User: How does a nanobody grip a surface where exposed backbone and hydrophobic side chains lie among charges of both signs? That is the problem posed by subunit F of the A-type ATP synthase from Methanococcus maripaludis.

Target sequence: MRIGVVGDPDVVVGFRLAGLTDVYEVKSPEQAAKAIEELNNNSEIGLIITTERIGEQIRDSISGVKKIVVEVPDKNGPIVRENDPVKVLVRNAVGVDIK

Starting nanobody: QVQLVESGGGPVEAGGSLRLSCAASGRGAGNVIMAWFRQAPGKEREFLSVLIKQIEFVSIADSVKGRFTMSRDPAKITVYLQMNGLKPEDTAVYYCAAVRKLRLSERGLVSSYDDWGQGTQVTVSS

Co-folded model of the target and the binder:
Amino acid sequence: MRIGVVGDPDVVVGFRLAGLTDVYEVKSPEQAAKAIEELNNNSEIGLIITTERIGEQIRDSISGVKKIVVEVPDKNGPIVRENDPVKVLVRNAVGVDIK
Amino acid sequence: QVQLVESGGGPVEAGGSLRLSCAASGRGAGNVIMAWFRQAPGKEREFLSVLIKQIEFVSIADSVKGRFTMSRDPAKITVYLQMNGLKPEDTAVYYCAAVRKLRLSERGLVSSYDDWGQGTQVTVSS
Repeated sequence: MRIGVVGDPDVVVGFRLAGLTDVYEVKSPEQAAKAIEELNNNSEIGLIITTERIGEQIRDSISGVKKIVVEVPDKNGPIVRENDPVKVLVRNAVGVDIK
Repeated sequence: QVQLVESGGGPVEAGGSLRLSCAASGRGAGNVIMAWFRQAPGKEREFLSVLIKQIEFVSIADSVKGRFTMSRDPAKITVYLQMNGLKPEDTAVYYCAAVRKLRLSERGLVSSYDDWGQGTQVTVSS
């Protein structure tokens, strides 16, 4: 199965450059909730990546998702754990180091 | 809640092998990140490996790479930890853990996992 991404414009550019095609650029909580619902209902999507900022904005929508969700820090978020093995997965999928 | 049950632990001689199993059940058990940890006496829990079956992702900690491998049963919600070349330093309680909603900014790797098994004891004699 594939990875789906929901992010603001700055975040999604990196994922698209890494070759991901199931990428939703969103500009509002309403758009984010709709994108999450679409990815959750897509049988080809096995894991959803979004940002912690979006996750906080649409917590109820995230809570209803049955698929795996990984929330990455945005540029204004807390520092990520250095030795997180799932961080390596996200880095490889984006092709950019998450600092 | 995902229920996790570890099995396959026990005593083993140095240089020996063991295969640990973790069976998952309950609501959402088919859609989780699954991981192995261990805790040696007097030490903190140590990450060993992680598997995300939906995207065919596996990662093994450097400390056990080449000796330990993680795999899954294609027919069941069960993951395995194959442990080869066991040493007395591998003596620990081994834990299976699961999470569906992972926040990468969480302070500790252990605190990121929501569901844990009871653990299975591995004791490696010299």

Advisor: All structures and binding effects discussed here are computed, not measured. Numbering is sequential along each chain, without an antibody scheme.

In the starting model, the binder's CDR3 loop hydrogen-bonds to the backbone of a target strand at Val69 and Glu71. CDR2 covers a hydrophobic patch formed by the target's Ile3, Leu47 and Leu89. Each step makes replacements in the binder and is compared with the reference, the best design so far.

User: What does Asn31Ser + Leu102Ile do?

Advisor: It is predicted to weaken binding greatly. In CDR1, Asn31 only grazes the target's Lys66 and Ile68, while Leu102 in CDR3 pairs its backbone with target Val69 and Glu71 and touches Val86. The variant has no reliable pose, and the two effects cannot be separated.

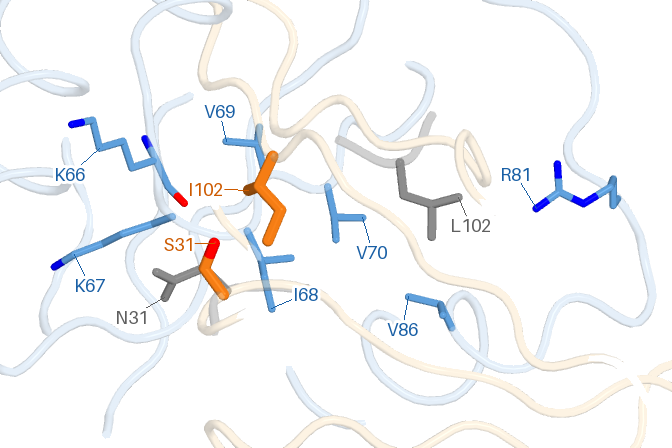
Leu102Ile + Asn31Ser overlaid on the earlier pose near target Lys66, Ile68 and Val69, with old side chains gray, new ones orange and target residues blue. Throughout, dashed lines are the polar contacts of just the one model drawn; a bond that most other predictions lack is treated as absent in the text.

User: And Arg100Gln?

Advisor: The modelled interface improves, making this the reference. Arg100 in CDR3 lies against the target's Lys66 and Lys67. Glutamine keeps the Lys67 contact and a backbone bond to target Val69, and adds a hydrogen bond to the Lys66 backbone. Removing a positive charge beside two lysines probably helps too.

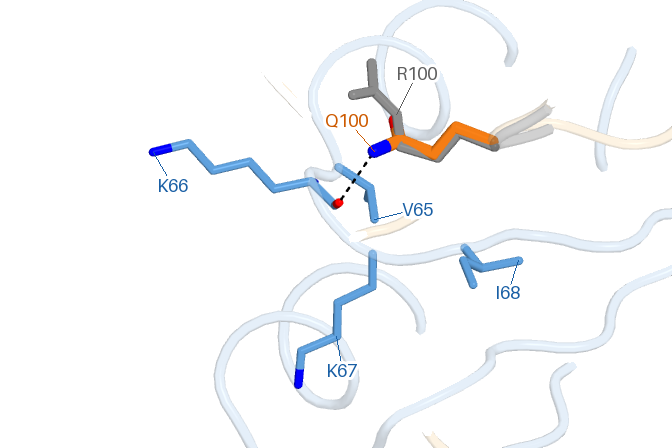
Arg100Gln with target Lys66 and Lys67.

User: Next, Ile52Leu in CDR2?

Advisor: The calculation strongly disfavors it. Isoleucine brushes the target's Ile68 and Leu89, and leucine brushes Leu47 and Leu89. Such faint contacts do not explain so large an effect.

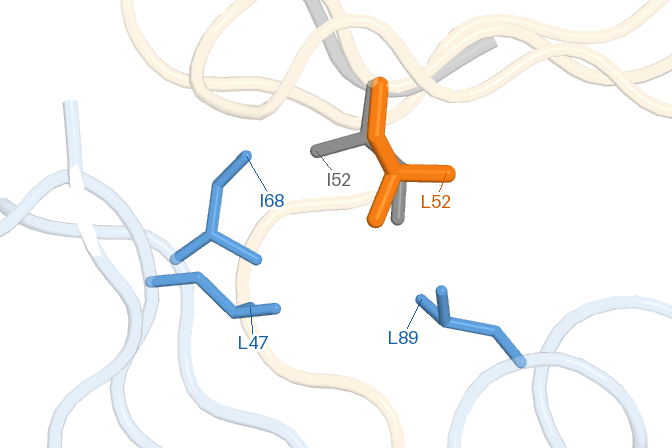
Ile52Leu with target Leu47, Ile68 and Leu89.

User: How about Ile55Val + Leu104Ser?

Advisor: The predicted effect is negative. Ile55 in CDR2 spans the target's Ile3, Leu47 and Leu89, whereas valine reaches only Leu47. In CDR3, Ser104 keeps the backbone bond to target Glu71 and the Val86 contact, but trades Val70 and Val72 for Pro73. Binder Phe57 gains target Val88, yet thinner hydrophobic packing at either replaced position could outweigh that.

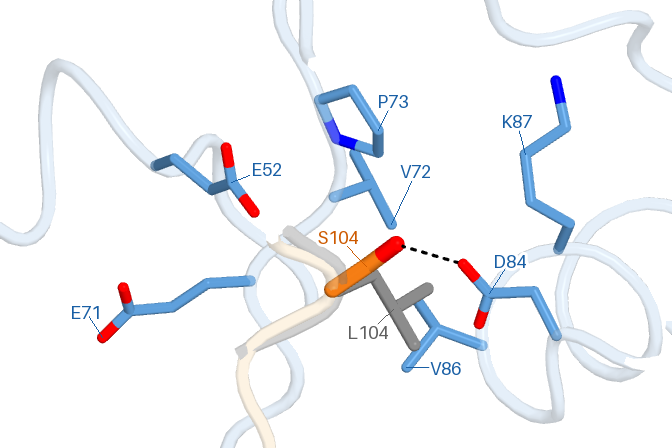
Leu104Ser with target Glu71, Val72, Pro73 and Val86.

User: What happens with Arg103Trp?

Advisor: The modelled interface deteriorates. Both side chains rest on the target's Glu71, and tryptophan removes a like-charge encounter with target Arg59. However, it cannot complement the nearby glutamates, which may matter more.

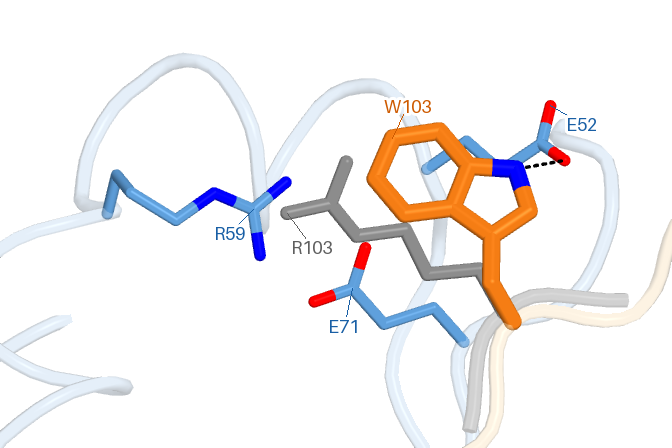
Arg103Trp with target Glu52, Arg59 and Glu71.

User: And Gln100Leu + Leu102Ala?

Advisor: This pair is heavily disfavored by the calculation, which finds no dependable pose. Leucine cannot make Gln100's side-chain hydrogen bond to the target's Lys66 backbone, and alanine removes most of a side chain where CDR3 pairs with the target strand. Either could be responsible.

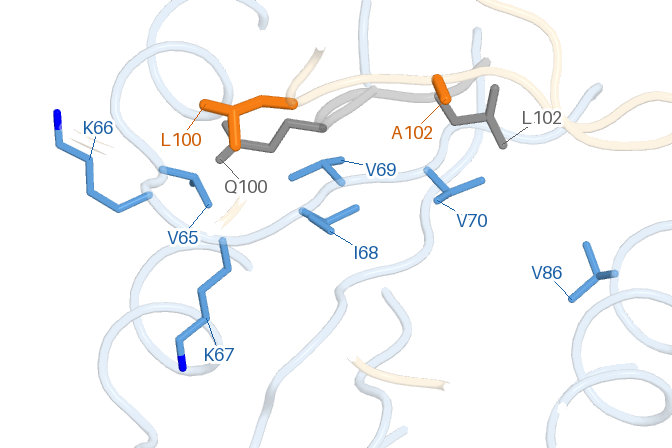
Gln100Leu + Leu102Ala with target Lys66, Lys67, Val69 and Val86.

User: What about Leu104Thr + Gly108Ser?

Advisor: Predicted binding is essentially unchanged, so the reference stays. Thr104 loses the target's Val70 and Val86 but keeps Val72 and the backbone pairing with Glu71. It adds another hydrogen bond to the Glu71 backbone, which may compensate. Gly108 skims target Arg81, and serine there makes no lasting contact.

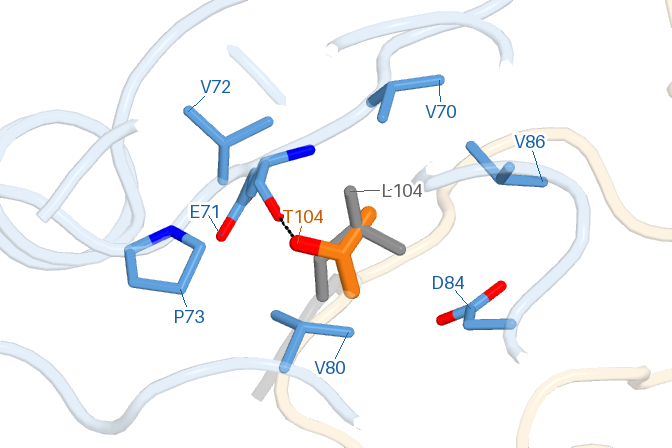
Leu104Thr with target Val70, Glu71, Val72 and Val86.

User: What comes of Gly28Thr + Gly108Val?

Advisor: The pair is predicted to strengthen binding and becomes the reference. Neither Thr28 in CDR1 nor Val108 in CDR3 steadily touches the target, but the pose shifts. Binder Ile52, Gln54 and Lys101 pick up packing on target Val70, Leu47 and Ser63, respectively. Binder Phe47 leaves target Pro85, and Gln54 loses target Gly46 and its backbone bond to Met1. Replacing glycines may restrict the loops usefully, though neither replacement can be credited alone.

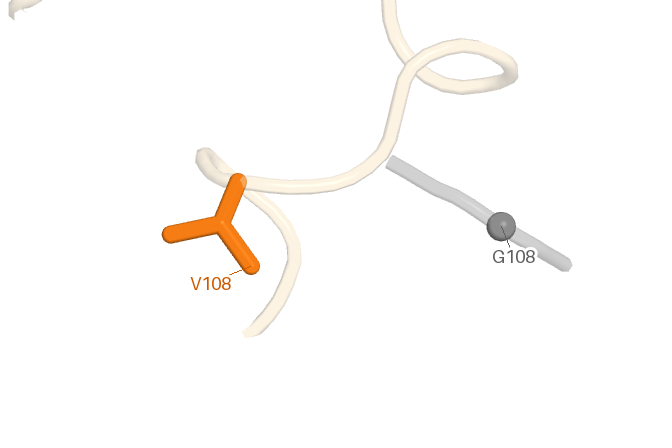
Gly108Val, with the old binder overlaid on the new pose and no target residue near enough to draw.

User: What does Leu104Gly do?

Advisor: The predicted effect is strongly negative, with no trustworthy pose. Leu104 nestles among the target's Val70, Val72 and Val86, while its backbone bonds to Glu52 and Glu71. Glycine gives up that packing and probably loosens the backbone too.

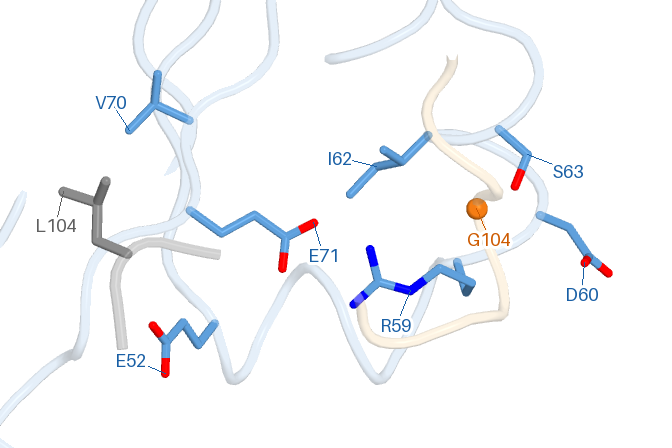
Leu104Gly overlaid on the earlier pose, with target Glu52, Val70 and Glu71.

User: And Gln54Val + Gln100Asp?

Advisor: The modelled interface deteriorates sharply. Gln54 lies on the target's Met1 and Leu47, and Gln100 engages Lys66, Lys67 and Val69. The pose moves, neither new residue holds a contact, and binder Phe57 loses target Leu89. Aspartate might seem suited to the lysines, but no salt bridge appears in this double variant.

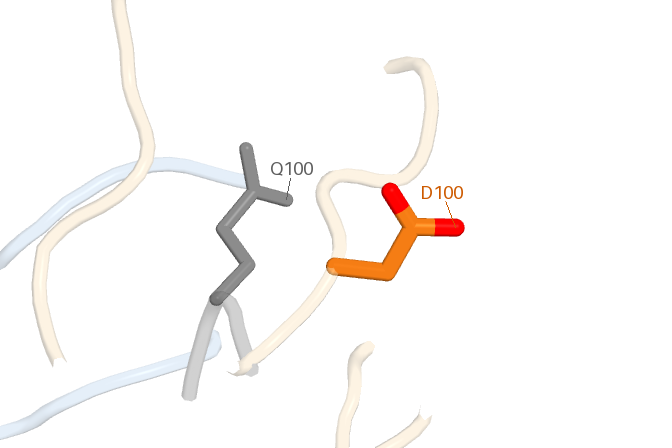
Gln100Asp, with the old binder overlaid on the new pose and no target residue within drawing range.

User: How does Phe57Trp + Leu102Tyr fare?

Advisor: It is predicted to weaken binding severely, and no convincing pose emerges. Phe57 in CDR2 covers the target's Pro85, Val86 and Leu89, while Leu102 pairs with the target strand. Either larger side chain might crowd its surroundings.

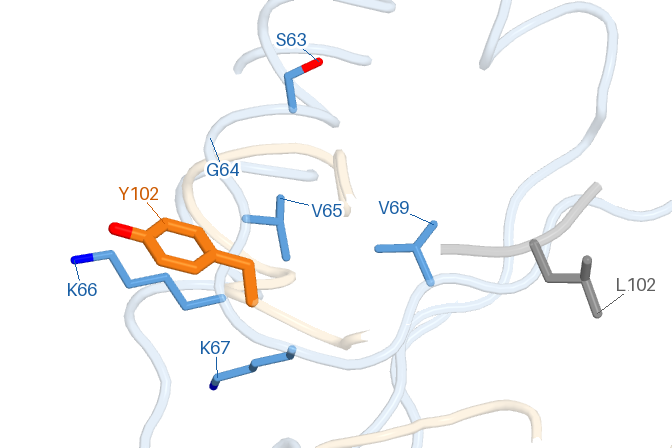
Leu102Tyr overlaid on the earlier pose, with target Val65, Lys67 and Val69.

User: What about Ile55His?

Advisor: The calculation disfavors it. Histidine still meets the target's Ile3 and Leu47 but misses Leu89. A polar ring probably suits this aliphatic patch less well than isoleucine does.

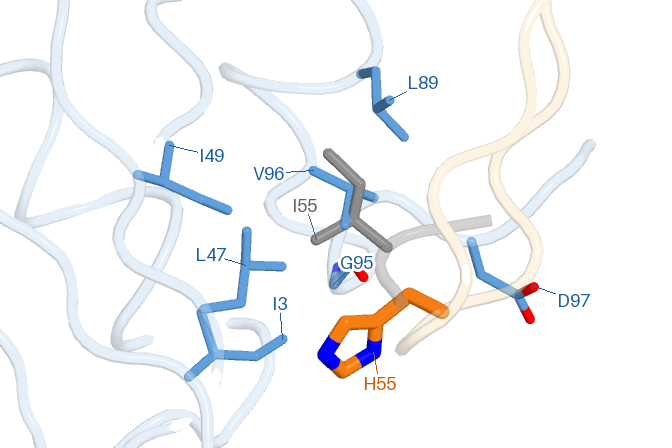
Ile55His with target Ile3, Leu47 and Leu89.

User: Next, Ile33Asp + Ser59Asn?

Advisor: Predicted binding weakens greatly, and the pose becomes uncertain. Ile33 in CDR1 rests on the target's Ile68, while Ser59 in CDR2 only grazes Pro85. Putting a charge against a hydrophobic residue is a plausible cause, though Asn59 may contribute.

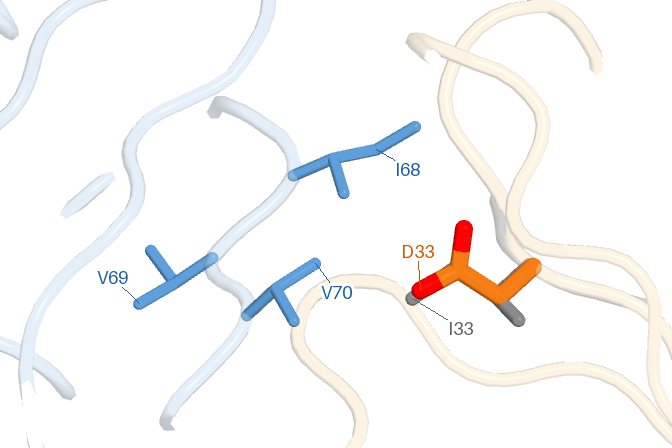
Ile33Asp overlaid on the earlier pose, with target Ile68, Val69 and Val70.

User: And Leu102Gln + Arg103Asn?

Advisor: The predicted effect is large and negative, again without a reliable pose. In this reference, Arg103 forms salt bridges with the target's Glu56 and Glu71, which short, neutral asparagine cannot make. Gln102 also puts a polar side chain in the strand-pairing segment, so the cause is unresolved.

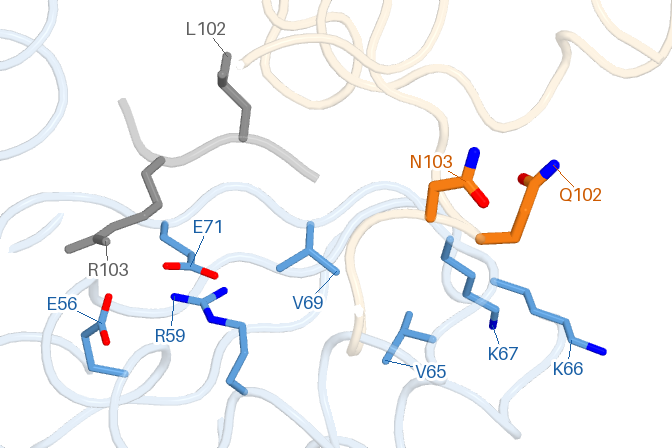
Leu102Gln + Arg103Asn overlaid on the earlier pose, with target Glu56, Arg59, Val69 and Glu71.

User: What does Arg103Glu + Arg107Ala do?

Advisor: The modelled interface deteriorates badly. Glu103 gains a salt bridge with the target's Arg59, but gives up those to Glu56 and Glu71 and sits near the like charges of Glu52 and Glu71. Ala107 loses arginine's bridge to target Asp84, and binder Ile55 slips off target Leu47. Together, the changes seem to mismatch a mostly acidic surface.

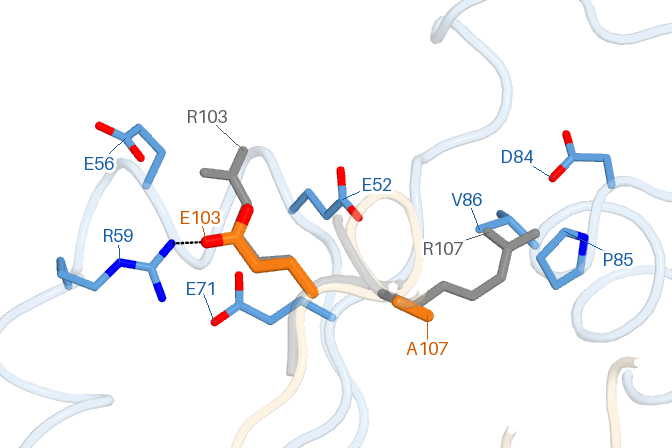
Arg103Glu + Arg107Ala with target Glu52, Glu56, Arg59, Glu71 and Asp84.

User: How about Val32Tyr + Ser105Lys?

Advisor: The calculation comes out strongly against it. Either residue at CDR1 position 32 just brushes the target's Ile68. Lys105 trades serine's side-chain hydrogen bond to target Glu52 for a salt bridge and loses Pro78. Binder Gln100 loses its bond to target Lys66 and its Lys67 contact, and Arg103 comes off target Glu52. Added bulk at either position may disturb CDR3.

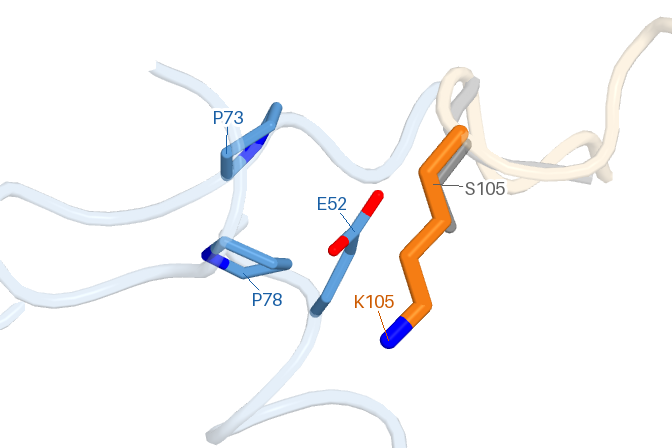
Ser105Lys with target Glu52, Pro73 and Pro78.

User: And Arg107Gly?

Advisor: It is predicted to weaken binding. The salt bridge to the target's Asp84 disappears. Binder Ile52 and Ile55 also lose target Val70 and Leu47, although Gln54 gains target Ile68. The missing charge and a looser CDR3 could both contribute.

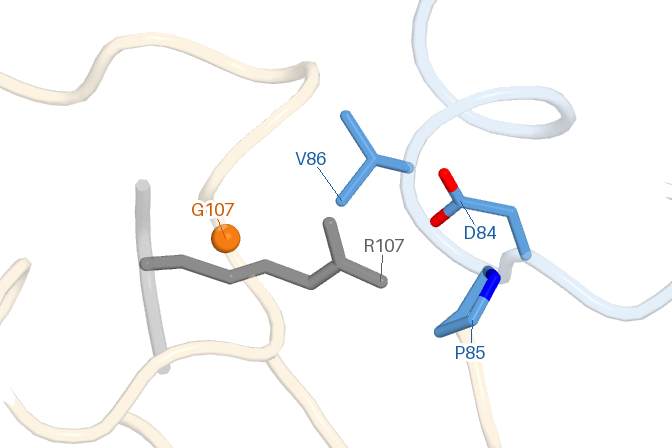
Arg107Gly with target Asp84, Pro85 and Val86.

User: What happens with Leu102Val?

Advisor: The predicted effect is strongly negative. The pose shifts, and position 102 loses its backbone bonds to the target's Val69 and Glu71. Binder Ile52 and Phe57 leave target Val70 and Leu89, and Arg103 loses its Glu71 bridge. Leucine's shape may help seat the loop, but the backbone contacts do not explain why valine cannot.

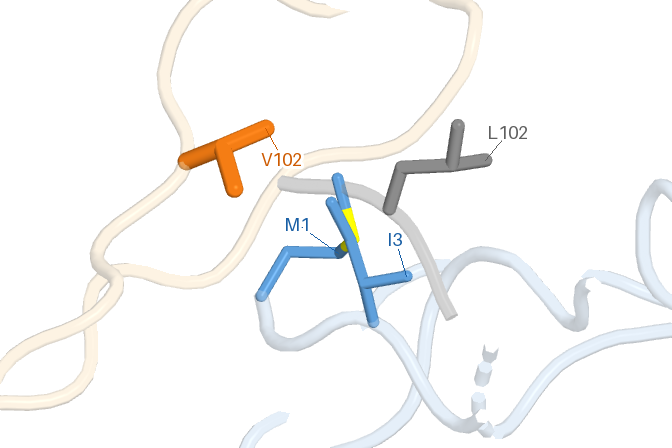
Leu102Val, with the old binder overlaid on the new pose, and target Met1 and Ile3.

User: And Leu104Ser by itself?

Advisor: The calculation strongly disfavors it and settles on no pose. Serine is probably too small and polar to replace leucine among the target's Val70, Val72 and Val86. It kept a pose when paired with Ile55Val in an earlier reference, so the severity seems to depend on context.

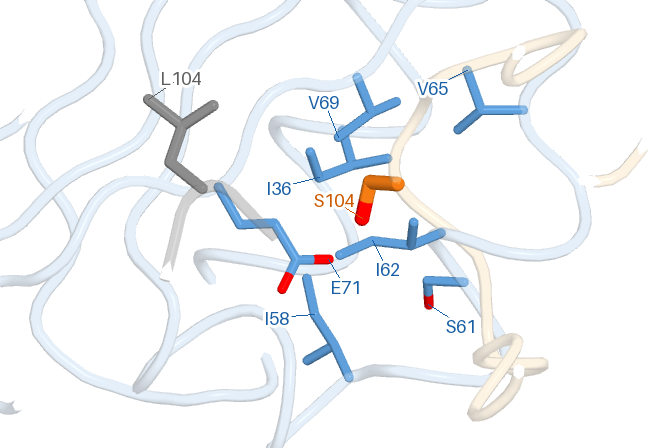
Leu104Ser overlaid on the earlier pose, with target Ile62, Val69 and Glu71.

User: Which design comes out best overall?

Advisor: The one carrying Gly28Thr + Arg100Gln + Gly108Val. It is predicted to bind far better than the start, with a confidently modelled interface.

Final sequence: QVQLVESGGGPVEAGGSLRLSCAASGRTAGNVIMAWFRQAPGKEREFLSVLIKQIEFVSIADSVKGRFTMSRDPAKITVYLQMNGLKPEDTAVYYCAAVQKLRLSERVLVSSYDDWGQGTQVTVSS

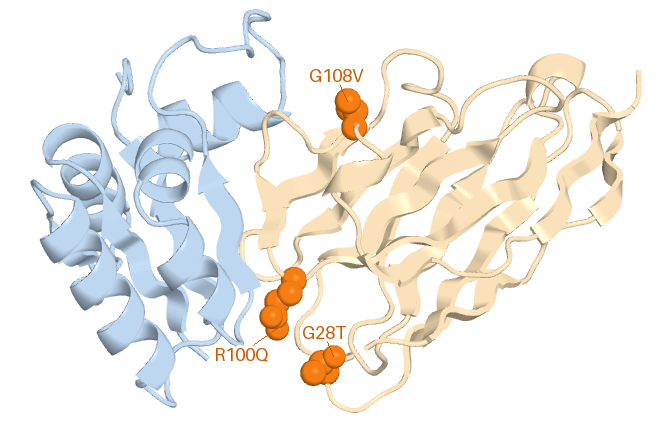
The final complex, with the target pale blue, the binder pale orange and side chains that differ from the start as orange spheres.

User: So what does this target want from a binder?

Advisor: The predictions favor a CDR3 that pairs with the target backbone at Val69 and Glu71. Along that loop, they prefer neutral glutamine at 100 beside the target's lysines, and leucine at 102, where every variant tried is strongly disfavored, though only valine is tested alone. Position 104 suits leucine against the target's valines, with threonine tolerated alongside Gly108Ser. Arginines at 103 and 107 complement target Glu56, Glu71 and Asp84, and a small serine at 105 bonds to Glu52.

Around this core, the models favor hydrophobic cover from binder Ile33, Ile52, Ile55 and Phe57 over target Ile68, Val70 and the Ile3, Leu47 and Leu89 patch, although the evidence for 33 and 57 comes only from paired replacements. Thr28 and Val108 are favored together without steadily touching the target.

The calculations argue against glycine or serine at 104, a polar ring at 55 and removing either CDR3 arginine. They also caution against assuming that similar side chains are interchangeable at 52 and 102, or that a new salt bridge makes up for disturbing neighboring contacts.